# Mutating an antibody Fv against an ArsR/SmtB family transcription factor

The target is an ArsR/SmtB family transcription factor from Hyphomicrobiales: MANETSPTPKQDVDGAVAIFTALADPARLRLLVHMARGEAAVSDLAVATGGRLTTVSARLRVLLSARLVARRRDGRSVLYRLADAHVLMLVSNALDHARETRRP

The starting Fv, numbered sequentially along each chain: VH: DVQLVESGGGLVQPGGSRKLSCAASGFTFSDYDMHWVRQAPEKGLEWVAYINDKGDMKYYADTVKGRFTISRDNPKNTLFLQMTSLRSEDTAMYYCARPDPYAPQPGSGMGVWGAGTTVTVSS VL: DIQLTQSPASLAVSLGQRVTISCRASESVYKYLMENLQWYQQKPGQPPKLLIYAASNLASGVPARFSGSGSGTDFSLNIHPVEEDDIAMYFCQQHNFESSTFGGGTKLEIK

Predicted starting complex, target first:
Amino acid sequence: MANETSPTPKQDVDGAVAIFTALADPARLRLLVHMARGEAAVSDLAVATGGRLTTVSARLRVLLSARLVARRRDGRSVLYRLADAHVLMLVSNALDHARETRRP
Amino acid sequence: DVQLVESGGGLVQPGGSRKLSCAASGFTFSDYDMHWVRQAPEKGLEWVAYINDKGDMKYYADTVKGRFTISRDNPKNTLFLQMTSLRSEDTAMYYCARPDPYAPQPGSGMGVWGAGTTVTVSS
Amino acid sequence: DIQLTQSPASLAVSLGQRVTISCRASESVYKYLMENLQWYQQKPGQPPKLLIYAASNLASGVPARFSGSGSGTDFSLNIHPVEEDDIAMYFCQQHNFESSTFGGGTKLEIK
């Protein structure tokens, strides 16, 4: 049982809502699932998801703003990745729970 | 160019303490999760500890939990393993290791290893 | 606590032959959207070298004669054709952040 409690700060709740809002799109979620396998350039993600470069770039911008992905420069290429292990766990847990609720 | 160099090993008596260091170079250290793995003489590999890129997520093998502490100093590109209450079964070569390819998932594997540093626990 | 059982513990084969090393997990290693099973090669006096990650992905610089397969609890490392440079110990590994285990190892020799 929890013996030490503090009210969850309003900014933490607002931050969590922003994260869930960014995840509430199938196309953005599919990008995160792909990046769970490793870093990728926008062109790689466009091929993998069948999307146009401009559309994939716009989706990545939303994910960057929500701090769900990070990017780094590798030469002239920009590589995108999941921001950290917490994001991986969040996405994985959501998908696992969704699968569980579909079982008869 | 990518390099991990362990140091701080040596002979120590049972019950003693030792702090291992791992100096990283050739990559942006603060972007990577890190591991310690050990290998007793003529034995298999044993994972020891994990620390994430920020240092706020740490996990330990049951065999070392409560006795060993993993930490990192990102400005100095250094990973540490503080060992206390050392036992004869802690005698091993200690490696630091980094994921390669990078990803924040466990399945990327440890593609970069140091050469190791030996800790010998003997009276 | 996931146990990994490797078989065989050792083997000797002729150059050019095919080698298959098995790794069986006590429970599924599928987590975080992938099979968390790696293969390493270790030669005497050297640190381990990553061969295969996420069950079937070839690590950079590793020859194509190495391949990995499997899912859930049953995994294999395949080497074909075996070359003299392949004399080594081979380890499987699983990792899920909170714990990681290695198999007991398989010693490969050329007869």

All structures and binding effects described here were computed by a model, not measured.

## 1. Heavy-chain Q105D and light-chain M34D

Together, these mutations made predicted binding much weaker. Heavy-chain Gln105, in CDR-H3, had hydrogen-bonded to the backbone of target Ala36 and Arg37 and rested against Leu88. Light-chain Met34, in CDR-L1, had also lain against Ala36 and Arg37. The variant could not be placed reliably, perhaps because aspartate is shorter than both residues and cannot donate side-chain hydrogen bonds.

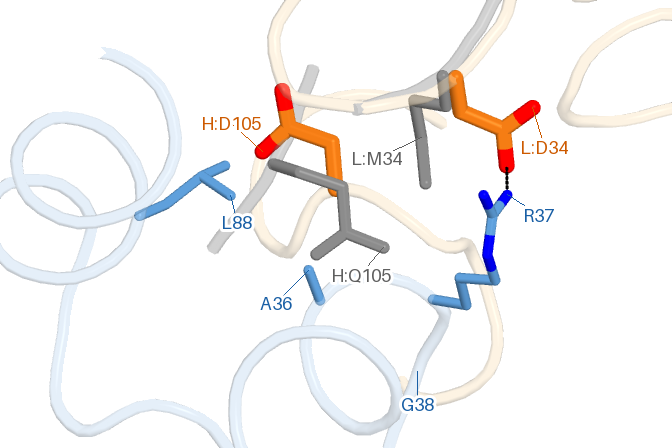
Heavy-chain Q105D and light-chain M34D near target Ala36, Arg37 and Leu88, with old side chains gray, new ones orange and target residues blue. Dashes in these pictures mark polar contacts in a single prediction; a bond that most other predictions lack is treated as absent in the text.

## 2. Light-chain Y32Q

Predicted binding was weaker with Y32Q. The CDR-L1 tyrosine had covered target Leu88 and Met89, and with glutamine the binding mode became uncertain. A flexible, polar side chain is probably a poor match for these hydrophobic helix residues.

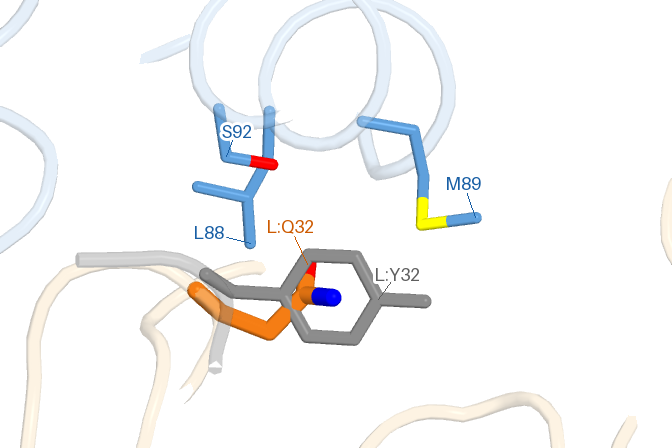
Light-chain Y32Q beside target Leu88, Met89 and Ser92.

## 3. Heavy-chain A103T

A103T left predicted binding about the same. The CDR-H3 alanine had grazed target Gly38, and threonine also brushed Met35 and Ala36. These contacts were apparently too light to matter, and the parent was kept.

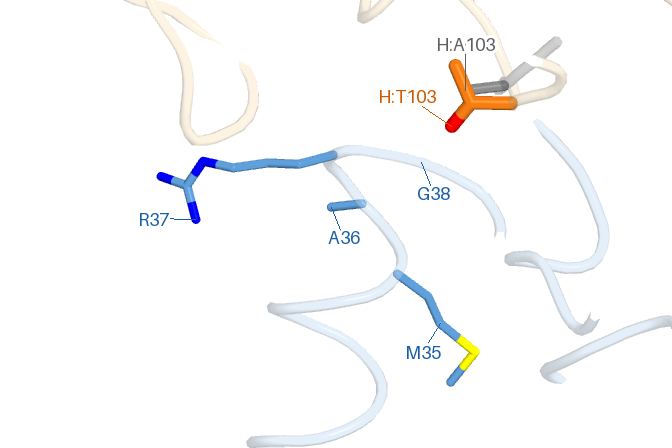
Heavy-chain A103T near target Met35, Ala36 and Gly38.

## 4. Heavy-chain M57V

The M57V variant had weaker predicted binding. This CDR-H2 methionine had reached target Ala85 and Met89, whereas the valine variant found no dependable orientation. Valine is hydrophobic too, but may be too short to span the gap.

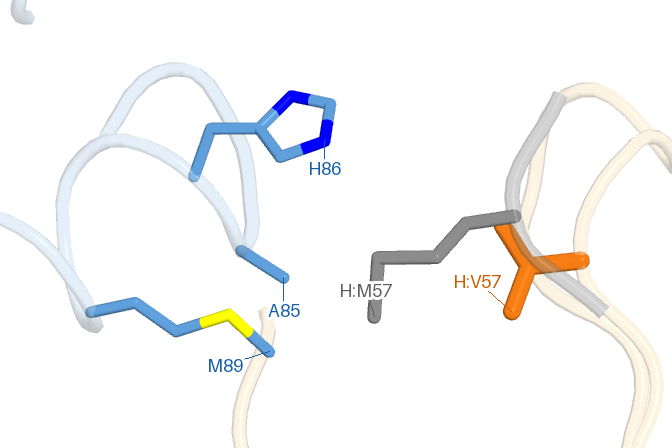
Heavy-chain M57V near target Ala85, His86 and Met89.

## 5. Heavy-chain P104L

With P104L, predicted binding was essentially unchanged. Proline had sat against target Leu82 and Asp84, while leucine only skimmed Arg81. The contacts do not explain why this cost so little. The parent stayed.

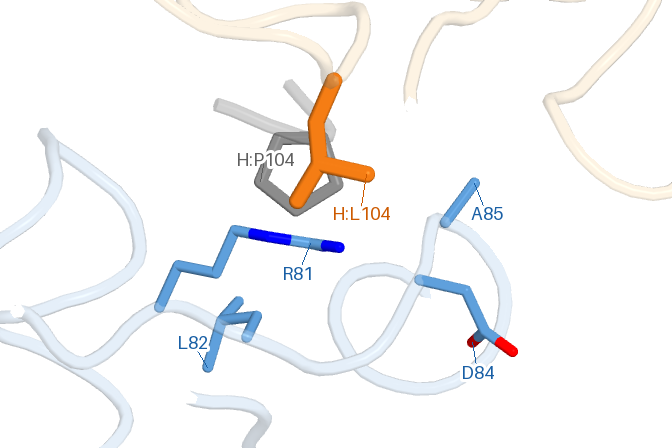
Heavy-chain P104L beside target Arg81, Leu82 and Asp84.

## 6. Heavy-chain Y50V, K54G and A103I, and light-chain F97L

This combination weakened predicted binding sharply and gave no trustworthy complex. Light-chain Phe97, in CDR-L3, had covered target Ala85, Leu88 and Met89. In the heavy chain, Tyr50 had grazed Ala85, Ala103 had grazed Gly38, and Lys54 had no lasting contact. Losing the phenylalanine ring is a plausible cause, though no mutation was isolated.

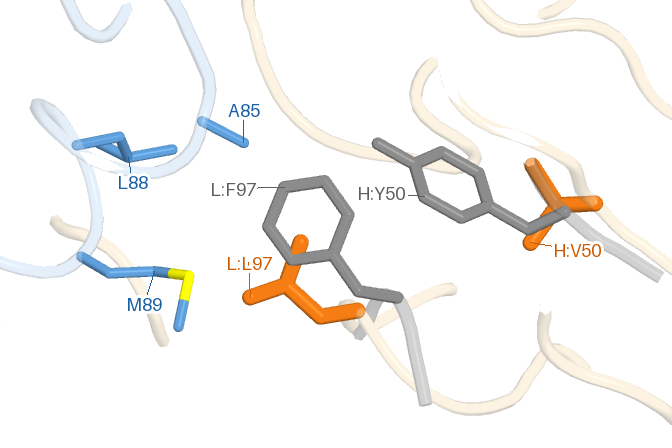
Light-chain F97L and heavy-chain Y50V near target Ala85, Leu88 and Met89.

## 7. Heavy-chain Y102E and P104D

Predicted binding became much weaker with this pair. Tyr102 had leaned on target Glu39 and Arg81, hydrogen-bonding to the latter, and Pro104 had met Leu82 and Asp84. The variant's placement was unreliable. Each new carboxylate would lie near an acidic target residue, so repulsion may have contributed.

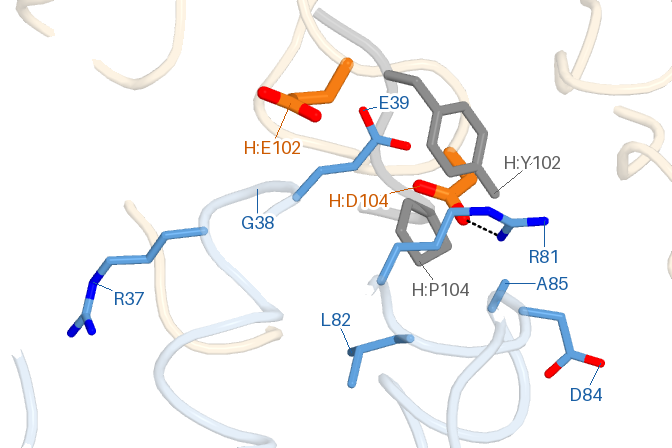
Heavy-chain Y102E and P104D near target Glu39, Arg81, Leu82 and Asp84.

## 8. Heavy-chain Y102P and Q105Y

These mutations gave stronger predicted binding, and the variant became the parent. Pro102 lost the tyrosine's hydrogen bond but kept contact with target Glu39 and Arg81 and added Arg72.

Gln105 had engaged target Ala36, Arg37 and Leu88. Tyr105 instead hydrogen-bonded to the backbone of Met35 and Leu82 and nestled against Met35, Ala36, Gly38 and Arg81. A broad ring with a hydroxyl seems suited to a site offering both packing surface and exposed backbone, although the credit belongs to the pair.

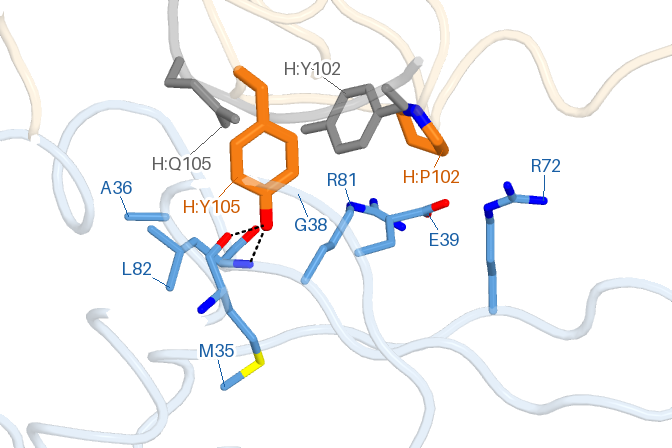
Heavy-chain Q105Y and Y102P among target Met35, Ala36, Gly38, Glu39, Arg72, Arg81 and Leu82.

## 9. Heavy-chain Y50K and P101W, and light-chain Y32D and F97S

The result was far weaker predicted binding, with no credible docking. Heavy-chain Tyr50 had grazed target Ala85, and Pro101 had rested on Glu39. Light-chain Tyr32 and Phe97 had both covered Leu88 and Met89. Replacing both rings with small polar groups probably uncovered that patch, though the heavy-chain mutations may also have hurt.

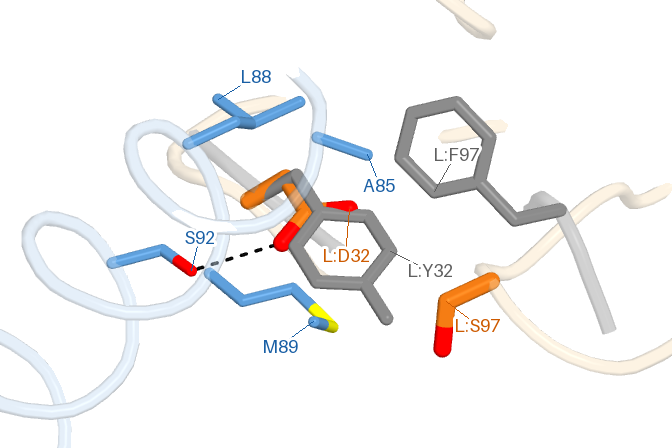
Light-chain Y32D and F97S near target Ala85, Leu88 and Met89.

## 10. Light-chain Y32F

Y32F made no appreciable difference to predicted binding and was not carried forward. Phenylalanine lay against target Leu88 and Met89 just as tyrosine had. Taken with Y32Q, this suggests that the ring matters and the hydroxyl is dispensable.

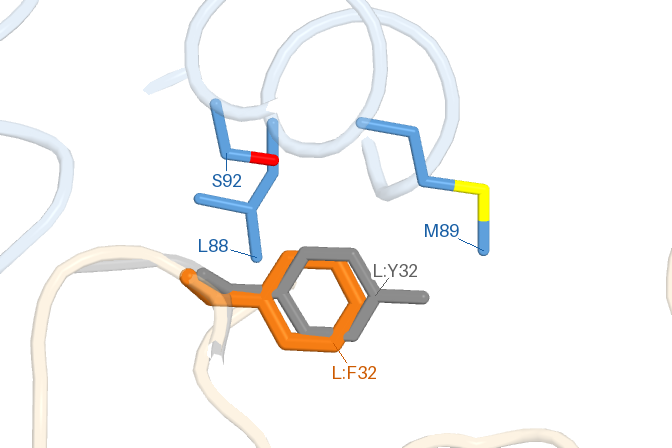
Light-chain Y32F beside target Leu88, Met89 and Ser92.

## 11. Heavy-chain P101A and A103D, and light-chain Y30F and F97Y

Predicted binding was weaker for this variant. In the heavy chain, Ala101 lost proline's contact with target Glu39. Asp103 gave up alanine's backbone hydrogen bond to Arg81 and only brushed Arg81, Leu82, Asp84 and Ala85. In the light chain, Phe30 lost a faint contact with Arg37, and Tyr97 kept Ala85 and Met89 but lost Leu88. Any of these changes could have contributed.

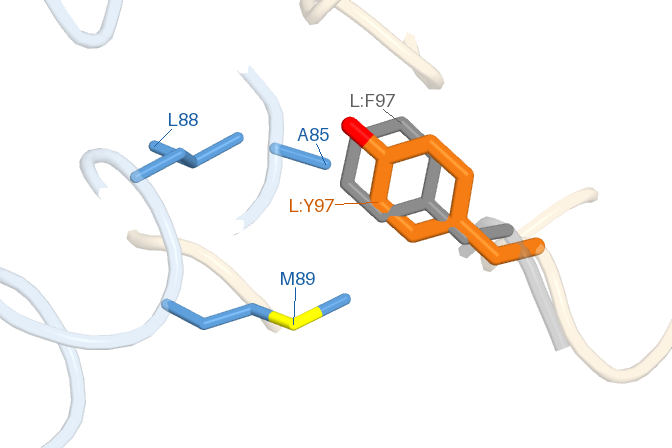
Light-chain F97Y beside target Ala85, Leu88 and Met89.

## 12. Heavy-chain P101T

P101T strengthened predicted binding and entered the parent. Proline had rested on target Glu39, whereas threonine made no persistent contact, so the contacts do not account for the gain. Removing proline's backbone constraint may have let CDR-H3 settle differently.

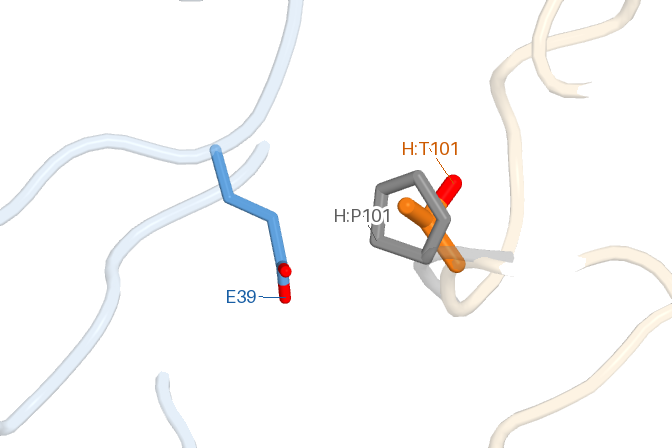
Heavy-chain P101T near target Glu39.

## 13. Heavy-chain P104E

Glutamate here made predicted binding much weaker. Pro104 had fitted against target Leu82, Asp84 and Ala85, and the variant had no well-defined binding mode. Since leucine was tolerated in an earlier parent, negative charge beside Asp84 is a likelier cause than the loss of proline.

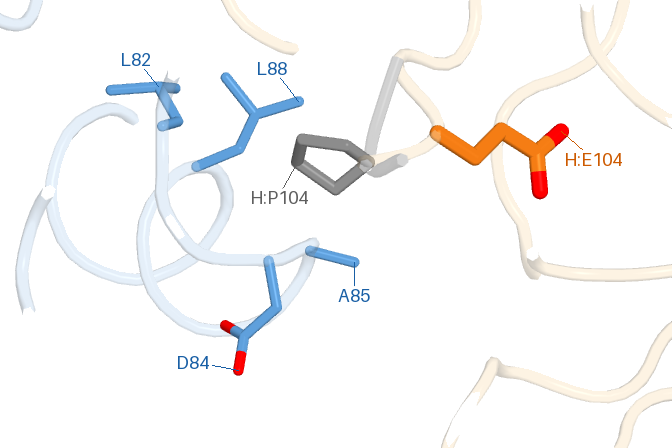
Heavy-chain P104E near target Leu82, Asp84 and Ala85.

## 14. Heavy-chain P99S and light-chain M34Q, N36Q and N57T

Predicted binding was stronger with this set, which was carried forward whole. Light-chain Met34 had lain against target Arg37, and Gln34 touched it only lightly. The other positions had no consistent target contact before or after. An indirect effect on loop shape is possible, but the contacts offer no explanation.

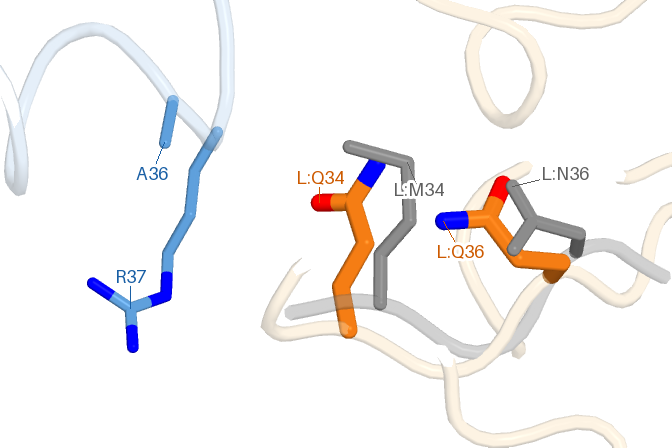
Light-chain M34Q and N36Q near target Ala36 and Arg37.

## 15. Heavy-chain M57I and P102G

This variant's predicted binding was far weaker. Ile57 only grazed target Ala85, which methionine had met firmly. Gly102 lost proline's contacts with Glu39, Arg72 and Arg81, while heavy-chain Tyr105 gained one with Arg37. Glycine may have loosened the loop as well as removing surface, and isoleucine may share valine's limited reach.

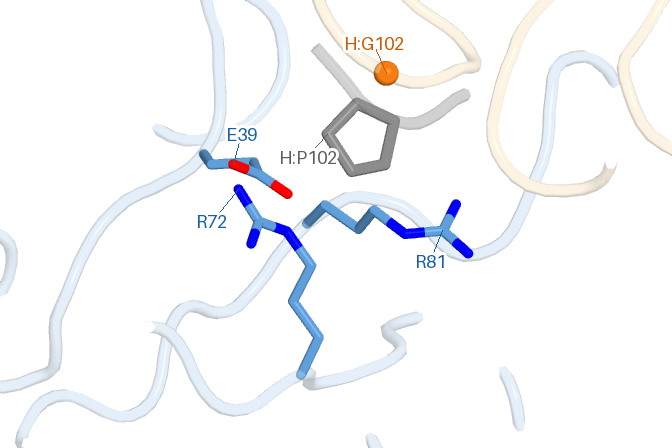
Heavy-chain P102G near target Glu39, Arg72 and Arg81.

## 16. Heavy-chain S99N, P102Y and Y105Q, and light-chain Q36N

These mutations, mostly reversions, made predicted binding much weaker. Tyr102 kept proline's partners and added a hydrogen bond to target Arg72. Gln105, however, held only Arg37, through packing and a backbone hydrogen bond, abandoning tyrosine's contacts with Met35, Ala36, Gly38, Arg81 and Leu82. Heavy-chain position 99 and light-chain position 36 stayed out of contact.

Elsewhere, heavy-chain Met57 gained target His86 and Met89, and light-chain Leu33 gained Val33 but lost its backbone hydrogen bond to Arg37. Removing Tyr105 is the likeliest cause of the decline, though it was not tested alone.

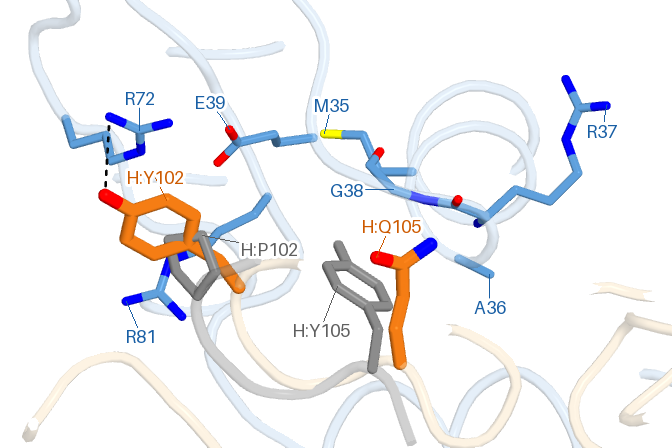
Heavy-chain Y105Q and P102Y among target Met35, Arg37, Glu39, Arg72 and Arg81.

## 17. Light-chain Y30D

Predicted binding held roughly level with Y30D, so the parent was retained. Neither residue engaged the target consistently, which may be why a charge was tolerated. Light-chain Gln34 gained a hydrogen bond to the backbone of target Arg37, without evident benefit.

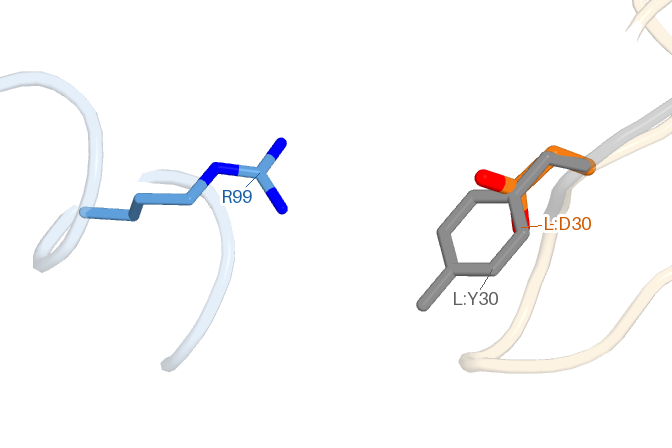
Light-chain Y30D with target Arg99.

## 18. Heavy-chain Y32V

Y32V led to much weaker predicted binding. This CDR-H1 tyrosine had only brushed target Arg72. With valine, that contact vanished and heavy-chain Pro102 also lost Arg72 and Arg81, although light-chain Tyr32 gained Ser92. The heavy-chain ring may therefore help hold CDR-H3 in position.

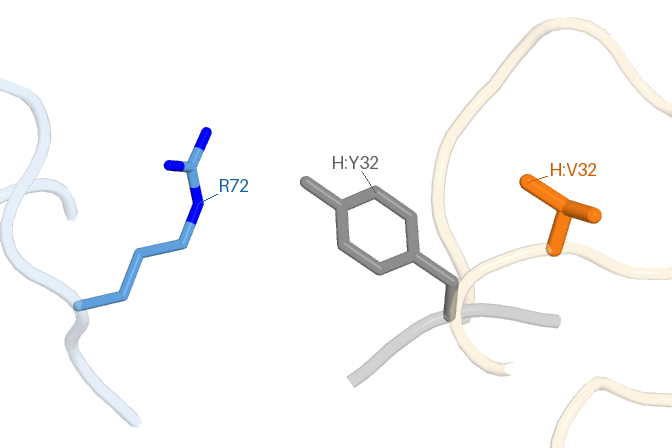
Heavy-chain Y32V near target Arg72.

## The final design

Variant 14 was the best overall, carrying heavy-chain P99S, P101T, Y102P and Q105Y and light-chain M34Q, N36Q and N57T. Its predicted binding was far stronger than the starting Fv's, with moderate confidence in the modelled interface.

Its sequence: VH: DVQLVESGGGLVQPGGSRKLSCAASGFTFSDYDMHWVRQAPEKGLEWVAYINDKGDMKYYADTVKGRFTISRDNPKNTLFLQMTSLRSEDTAMYYCARSDTPAPYPGSGMGVWGAGTTVTVSS VL: DIQLTQSPASLAVSLGQRVTISCRASESVYKYLQEQLQWYQQKPGQPPKLLIYAASTLASGVPARFSGSGSGTDFSLNIHPVEEDDIAMYFCQQHNFESSTFGGGTKLEIK

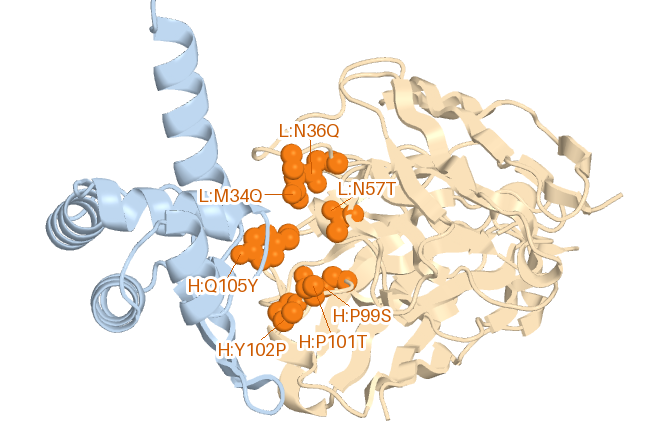
The final complex, with the target pale blue, the binder pale orange and mutated side chains as orange spheres.

## What this target wants from a binder

The predictions favor hydrophobic cover for target Ala85, Leu88 and Met89. That means an aromatic ring at light-chain position 32, a long side chain such as heavy-chain Met57, and probably light-chain Phe97. Nearby, light-chain Leu33 reached Leu95 and hydrogen-bonded through its backbone to Arg37.

In heavy-chain CDR-H3, they favor Pro102 against target Glu39, Arg72 and Arg81, paired with Tyr105 bridging the backbone of Met35 and Leu82. Position 101 did better with threonine than proline, Ala103 supplied a backbone hydrogen bond to Arg81, and position 104 accepted nonpolar proline or leucine. Heavy-chain Tyr32 appeared to support this loop.

Charges in the final model met opposite charges: heavy-chain Asp31 formed a salt bridge with target Arg81, and Lys54 with Asp84, though neither was tested alone. The predictions argue against an acid at heavy-chain position 104 and, less directly, at 102 or 105. They also disfavor small or polar replacements for the rings covering Leu88 and Met89, and trimming a residue merely because it seems to touch little.